The target is a VbhA domain-containing antitoxin protein from Nocardia, possibly just one domain of it. Its binding site is a mostly helical surface with adjoining loops.

Target sequence: MTEPLPISEEFPDLFDGVPEQEQEAVVQVLASHRLDGMTLTREIVAEAIGYATGELSEAEYDQRVADRAATERG

Starting antibody Fv: VH: QVQLVESGGGLIQPGGSLRLSCAVSGFMFQLRHLTWVRQAPGKGLEWVSVILFNGDTNYADSVVGRFTISRDNSKNTLYLQMNSLRAEDTAVYYCASEQGSIDKPRPIDYWGQGTLVTVSS VL: DIQMTQSPSTLSASVGDRVTITCRASQSISNNLAWYQQKPGKAPKLLIYDASSLESGVPSRFSGSGSGTEFTLTISSLQPDDFATYYCQQYKNPLSLTFGQGTKVDIK

Computed backbone of the complex, before any changes:
């Protein structure tokens, strides 16, 4: 059984420049969902960071999640 | 999409206590700031209290020392503990939320439908 | 605390009128101002954020302008669905949110 890397170490470039409180919150949210069985891709992590920093609004985030789901399920 | 549903309102005597709950849906609950806003009958909106995603809180002067805001991230639930209730606390209490970015201010974008608290003898 | 003052408190208007509501902040809030619409018995609904950005699904007859301490909500041609109460709200500091007193738009 393989223990997952800390998410910020798995995608360190995505967390570059992210304020520490937002970084910690994103890591906690994603870690919780990974424990619930979600596979964390680079795109999922980037979207969560964009949401937390305010670069993505709620509507933009929802659209990206919907677009990704459509592509992956084909 | 975020949905908020308040509960716990009712009729209470002055000096009493009441606890409001707000069930919040959404994948990103832990990253949202959460707010209570109240509206007395026929009056405008009054901000009551906020709890940020990092746990920081603040209160309106009219309620500080009597009300306590809290959140339980494991239950996706916001609470407002109201003690030493007064007639002027009579209002519809709205649960509201905003996207939680400390560095980029965001507006309240989602509201519940409110729960009525009546403080009367 | 940043105080928000709206004017007028009430206005009467006819369908088709151009309606202007103003909101003044006691100190600069940059563009961190939102406008909400509220109908009786309903929760408020976000119309405008960042002073001038239109929320998704809001009709284009609504517009916002201003920055710093002076802000305006304009309805270019009032429709029957627009009779409601409007609130401005500042969010410069997430730990201290304040609303204007509200402006009721009544049918003339």

Residues are numbered sequentially along each chain. None of these antibodies has been made or assayed, so all structures and binding effects are predictions.

The starting design contacts the target through heavy-chain residues, with no light-chain contribution. Each variant is compared with the parent, the best design so far.

The first variant changes heavy-chain Arg32 to Lys, Phe53 to Met and Ile102 to Gly. Arg32 hydrogen-bonds to target Tyr51 and pairs with Glu58, Phe53 rests on target Gln21, Glu22 and Ala25, and the Ile102 backbone bonds to target Glu22. The variant scores above the start and becomes the parent. Lys32 keeps the arginine's interactions, Met53 adds a backbone hydrogen bond to target Gln21, and Gly102 only grazes the target. Neighboring contacts rearrange, perhaps because slimmer side chains let the loops settle differently.

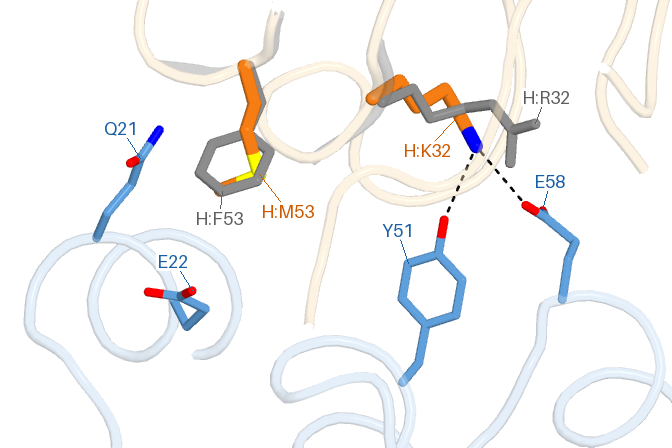
Heavy-chain Phe53 to Met and Arg32 to Lys near target Gln21, Glu22, Tyr51 and Glu58, with old side chains gray, new ones orange and target residues blue. Each close-up shows one of several predicted models, with close polar atoms joined by dashes; the text counts only contacts that most of the models share.

Next come heavy-chain Leu31 to Ile and Lys32 to Tyr. Leu31 lies against target Gln21, Glu22, Ala25 and Ala52, while Lys32 holds target Tyr51 and Glu58. Computed binding goes down, and no reliable pose emerges. Tyrosine cannot form the salt bridge, which may contribute.

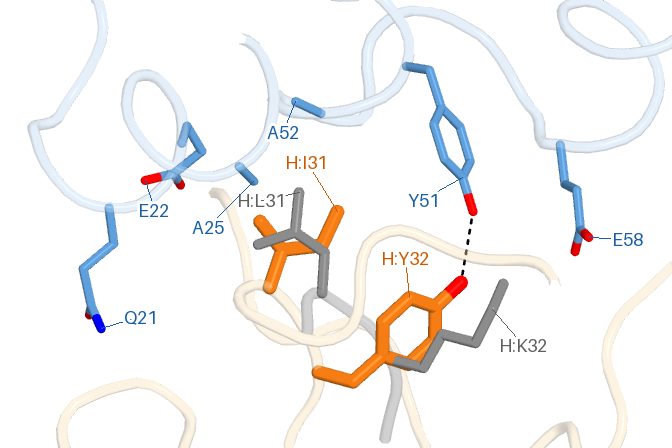
Heavy-chain Leu31 to Ile and Lys32 to Tyr near target Ala25, Tyr51, Ala52 and Glu58.

Heavy-chain Phe27 to Leu is paired with Glu98 to Pro. Phe27 touches target Val29, Tyr51 and Tyr61, whereas Glu98 has no lasting contact. This variant is predicted to bind more tightly, and both mutations are carried forward. The pose shifts, and Leu27 meets target His33 through packing and a backbone hydrogen bond. Pro98 makes no steady contact either, but it may stiffen CDR-H3 or help by removing a negative charge near an acidic target.

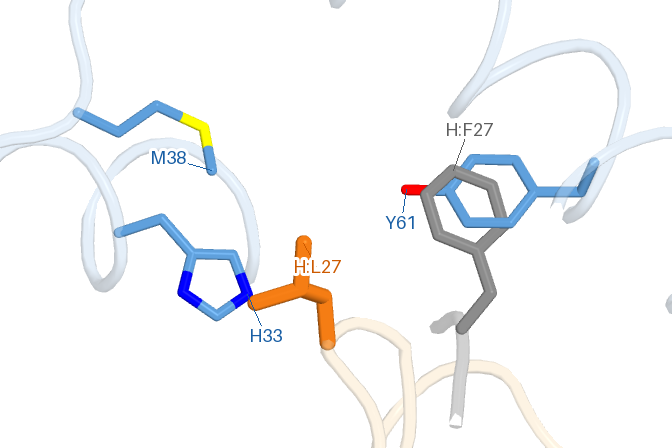
Heavy-chain Phe27 to Leu near target His33, Met38 and Tyr61.

In the new parent, heavy-chain Met28 packs against target Tyr51 and Tyr61, and Ser101 against target Tyr51. Changing Met28 to Ile and Ser101 to Ala sends computed binding sharply down and leaves the pose uncertain. Branched isoleucine may fit the tyrosines less well than flexible methionine.

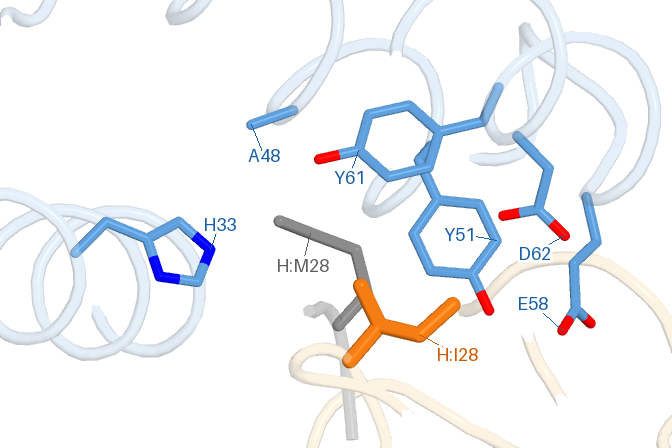
Heavy-chain Met28 to Ile near target Ala48, Tyr51 and Tyr61.

Heavy-chain Gly100 to Arg and Gly102 to Leu add side chains to CDR-H3. Gly100 brushes target Glu58, and Gly102 shares a backbone hydrogen bond with target Ala52. The variant scores far below the parent, with no dependable pose. The loop may now need glycine's small size or backbone freedom.

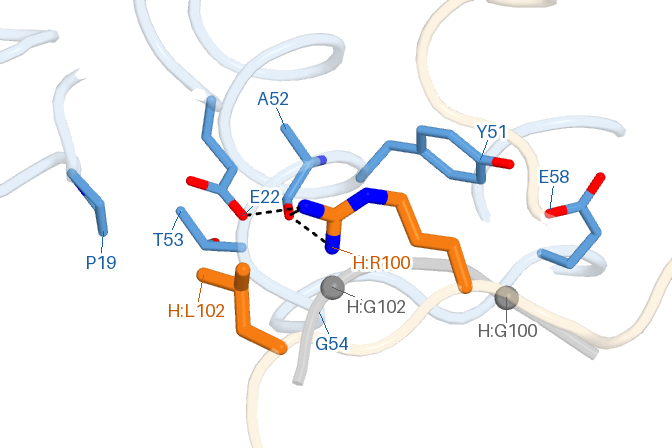
Heavy-chain Gly100 to Arg and Gly102 to Leu near target Glu22, Ala52 and Glu58.

Another variant combines heavy-chain Lys32 to Asn, Met53 to Phe and Gly102 to Phe. Lys32 pairs with target Glu58, Met53 touches target Glu22 and Ala52, and Gly102 bonds to that alanine. It is predicted to bind much more weakly, and its placement is unresolved. Since the start accommodates Phe53, the lost charge or the bulk at 102 seems likelier to blame.

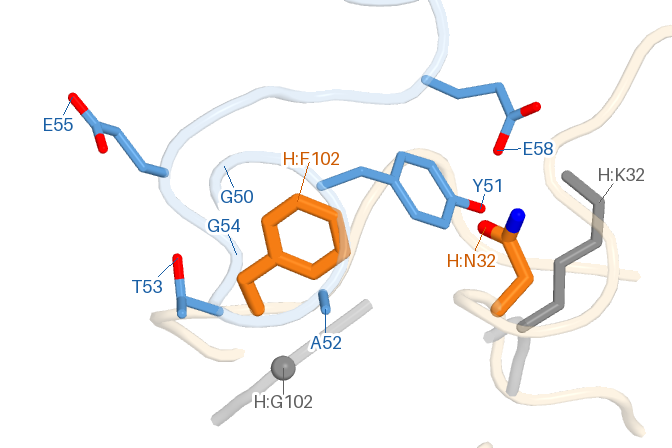
Heavy-chain Gly102 to Phe and Lys32 to Asn near target Tyr51, Ala52 and Glu58.

Heavy-chain Gln99 to Asp, Gly102 to Gln and Tyr110 to His are tried together. Gln99 and Gly102 make backbone hydrogen bonds with target Glu58 and Ala52, respectively, and Tyr110 leans on that glutamate. Computed binding goes down steeply, without a settled pose. Aspartate could be repelled by target Glu58.

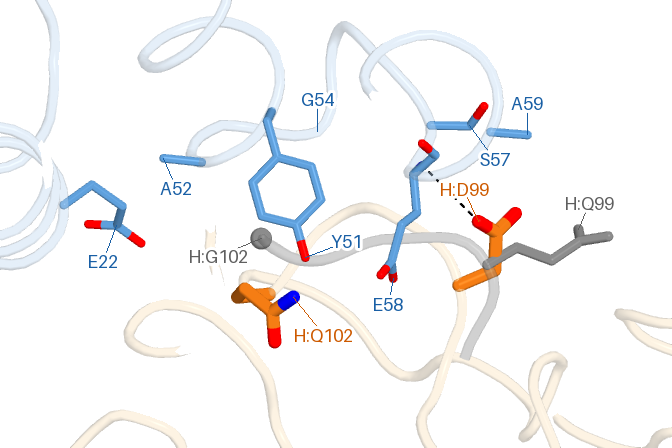
Heavy-chain Gly102 to Gln and Gln99 to Asp near target Ala52, Ser57 and Glu58.

Aromatic rings enter with heavy-chain Met28 to Tyr, Leu31 to Phe and Met53 to Tyr. Leu31 nestles among target Ala25, Val26, Val29, Tyr51 and Ala52, while Met28 covers the target's tyrosines and Met53 its Glu22 and Ala52. The result scores well below the parent and cannot be placed reliably. The rings may overfill spaces suited to aliphatic side chains.

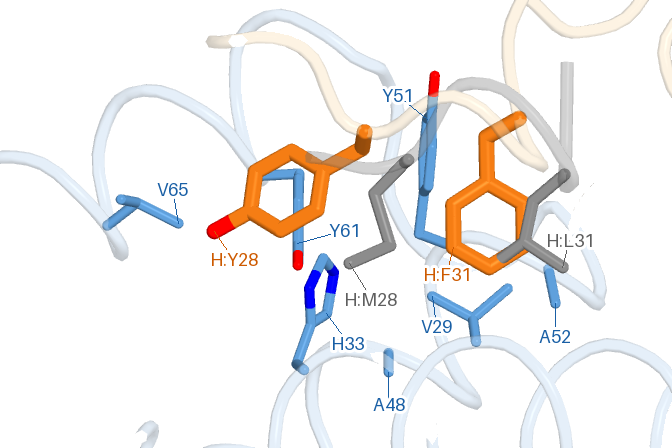
Heavy-chain Leu31 to Phe and Met28 to Tyr near target Val29, Tyr51, Ala52 and Tyr61.

Heavy-chain Arg106 hydrogen-bonds to the backbone of target Gly54 and touches Ser57, while Gly102 and Tyr110 meet target Ala52 and Glu58, respectively. With Gly102 to Tyr, Arg106 to Leu and Tyr110 to Trp, the antibody is predicted to bind far more weakly. No trustworthy pose remains. Leucine cannot donate arginine's hydrogen bond, and the larger rings may crowd the interface.

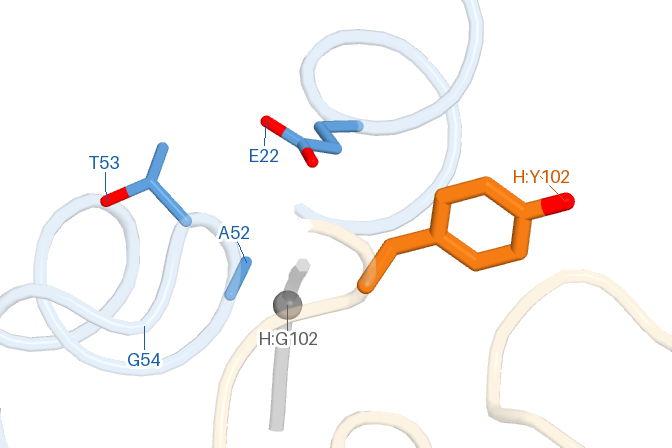
Heavy-chain Gly102 to Tyr near target Glu22, Ala52, Thr53 and Gly54.

Heavy-chain Leu31 to Tyr and Tyr110 to Phe alter the contacts with the hydrophobic patch around target Val29 and with target Glu58. Computed binding goes down a long way, and the pose is in doubt. Position 110 loses only a hydroxyl, so a large, partly polar ring at 31 is the stronger suspect.

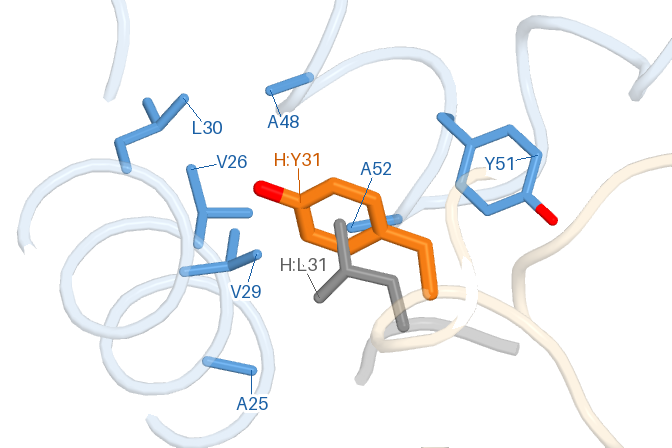
Heavy-chain Leu31 to Tyr near target Ala25, Val26, Val29, Tyr51 and Ala52.

Heavy-chain Ser101 to Val and Arg106 to Phe replace polar residues that touch target Tyr51 and the target's Gly54–Ser57 loop. The variant scores far below the parent and finds no clear orientation. Hydrophobic side chains probably suit the loop's exposed backbone poorly.

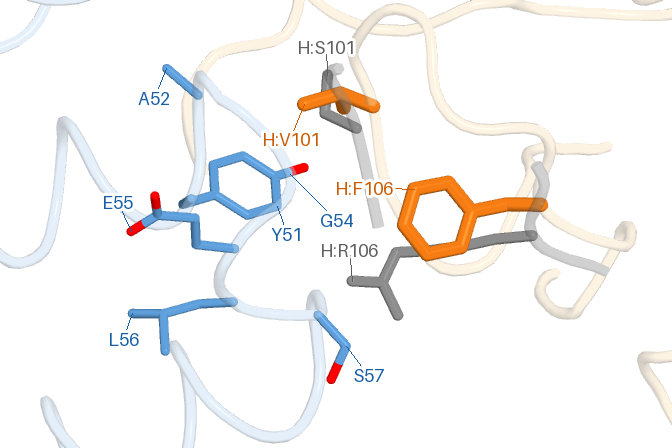
Heavy-chain Ser101 to Val and Arg106 to Phe near target Tyr51, Gly54 and Ser57.

Heavy-chain Leu27 to Ile and Tyr110 to Gln change the residues resting on target His33 and Glu58. Predicted binding is much weaker, with no reliable pose. Altered branching or the lost ring could matter, but the contacts do not explain so large an effect.

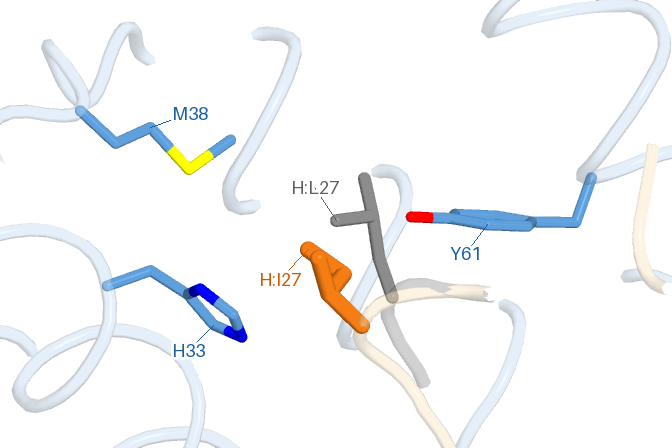
Heavy-chain Leu27 to Ile near target His33, Met38 and Tyr61.

Heavy-chain Asn54 to Phe accompanies Asp103 to Arg. Asn54 scarcely reaches target Gln21, and Asp103 sits near the like charge of target Glu22. Computed binding goes up sharply, and this variant becomes the parent. Phe54 packs against target Gln21 and Glu22, while Arg103 hydrogen-bonds to the former and forms a salt bridge with the latter. Heavy-chain Leu27 and Met28 also gain contact with target Met38 and Ala48, respectively. Turning repulsion into attraction probably helps, though its share cannot be separated from the new packing.

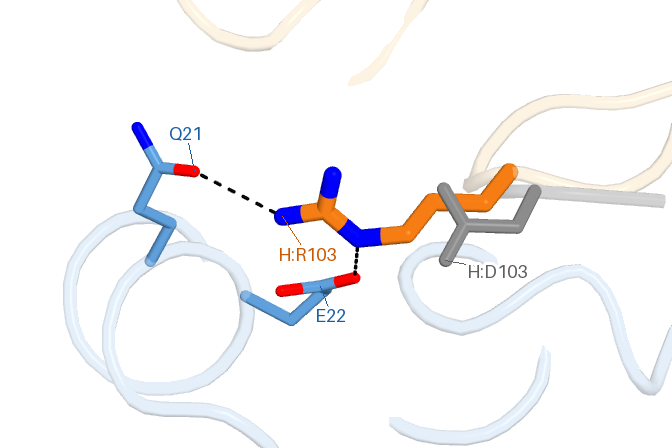
Heavy-chain Asp103 to Arg near target Gln21 and Glu22.

On this parent, heavy-chain Met28 to Arg and Arg106 to Asn change the contacts with target Ala48, Tyr51 and Tyr61 and with the target's Gly54–Ser57 loop. The variant scores far lower, and its pose is uncertain. A charge may be unwelcome in the largely nonpolar site at 28, and asparagine may not reach the loop.

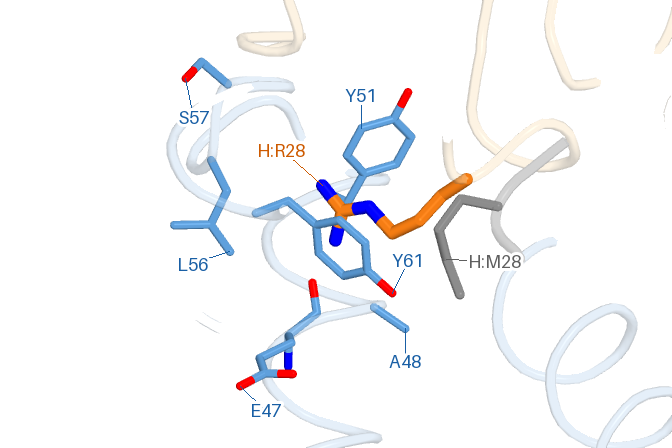
Heavy-chain Met28 to Arg near target Ala48, Tyr51 and Tyr61.

Heavy-chain Lys32 to Arg, Gln99 to Arg and Ser101 to Ala all affect residues touching target Tyr51 or Glu58. The combination is predicted to bind much more weakly and has no dependable pose. Arg32 makes the salt bridge in the start, so crowding by a further arginine or loss of the serine may matter more.

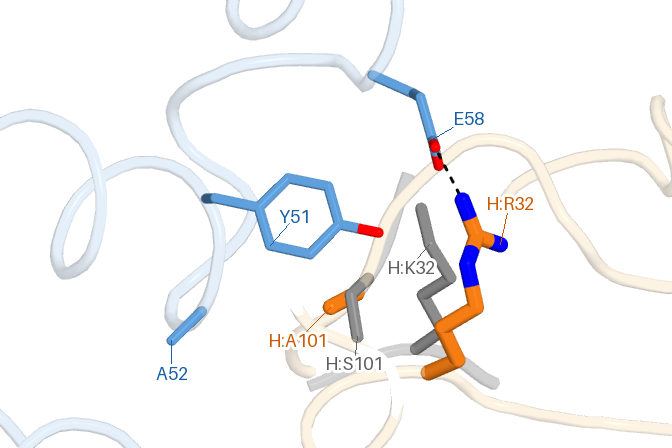
Heavy-chain Lys32 to Arg and Ser101 to Ala near target Tyr51, Ala52 and Glu58.

Heavy-chain Gln30 hydrogen-bonds to target Gln28 and touches Val29, beside the hydrophobic patch that Leu31 fills. Changing Gln30 to Ala and Leu31 to Gln drives computed binding far down, leaving the placement unclear. The likely costs are a lost hydrogen bond and a polar amide facing nonpolar residues.

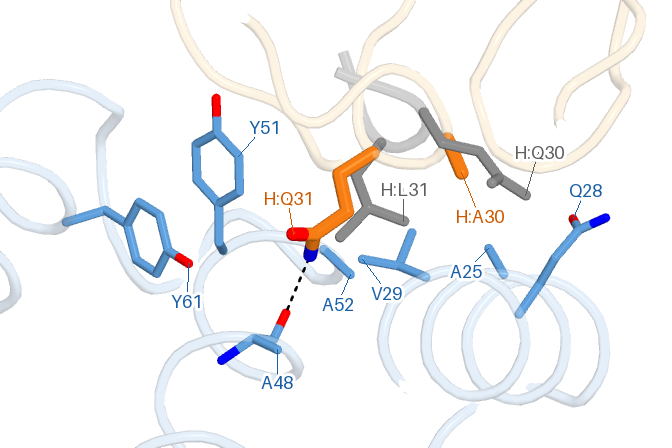
Heavy-chain Gln30 to Ala and Leu31 to Gln near target Ala25, Gln28, Val29 and Ala52.

Heavy-chain Gln30 to Thr and Lys32 to Phe replace the partners of target Gln28 and of target Tyr51 and Glu58. This variant scores well below the parent, without a credible pose. Threonine may be too short, and phenylalanine offers neither a charge nor a hydrogen-bond donor.

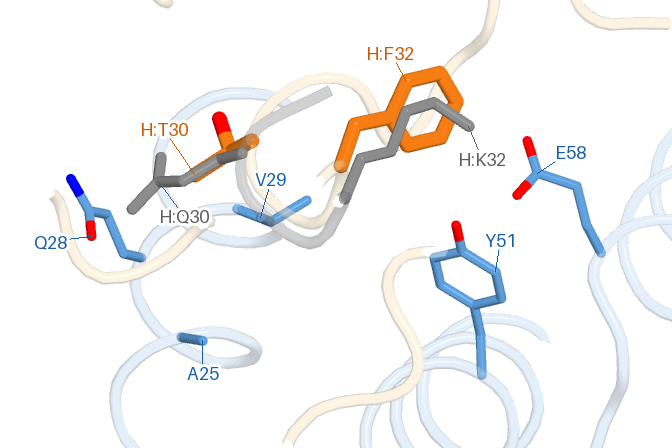
Heavy-chain Gln30 to Thr and Lys32 to Phe near target Gln28, Tyr51 and Glu58.

The best design overall carries heavy-chain Phe27 to Leu, Arg32 to Lys, Phe53 to Met, Asn54 to Phe, Glu98 to Pro, Ile102 to Gly and Asp103 to Arg. It is predicted to bind far more tightly than the start, with a confidently modelled interface.

Final design: VH: QVQLVESGGGLIQPGGSLRLSCAVSGLMFQLKHLTWVRQAPGKGLEWVSVILMFGDTNYADSVVGRFTISRDNSKNTLYLQMNSLRAEDTAVYYCASPQGSGRKPRPIDYWGQGTLVTVSS VL: DIQMTQSPSTLSASVGDRVTITCRASQSISNNLAWYQQKPGKAPKLLIYDASSLESGVPSRFSGSGSGTEFTLTISSLQPDDFATYYCQQYKNPLSLTFGQGTKVDIK

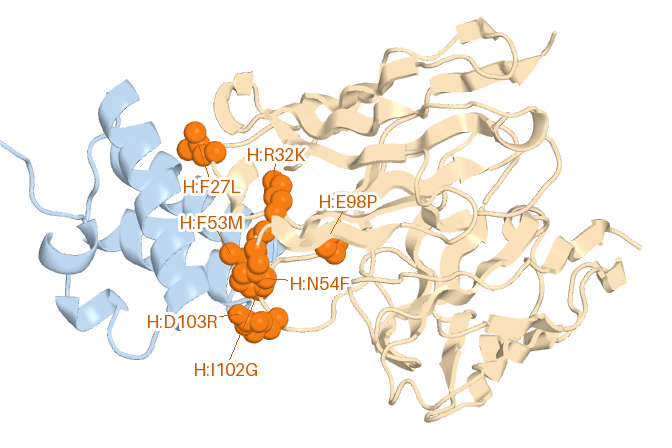
The final complex, with the target pale blue, the antibody pale orange and side chains that differ from the start as orange spheres.

Because every variant combines mutations, the preferences at individual positions are inferences. The predictions favor an aliphatic center: heavy-chain Leu31 on the patch around target Val29 and Ala52, Met28 against target Tyr51 and Tyr61, and Leu27 at target His33 and Met38. They favor positive charges facing the target's glutamates, with heavy-chain Lys32 at Glu58 and Arg103 at Glu22, and nearby packing from heavy-chain Met53 and Phe54. Long hydrogen-bonding side chains suit the edges, as with heavy-chain Gln30 at target Gln28 and Arg106 at target Gly54. In CDR-H3, the favored design keeps Gly100, Ser101 and Gly102 small, with Gln99 and Tyr110 against target Glu58.

The predictions argue against rings, polar groups or isoleucine at heavy-chain 28 and 31, an uncharged residue at 32, renewed bulk at 102, and acidic side chains facing the target's glutamates.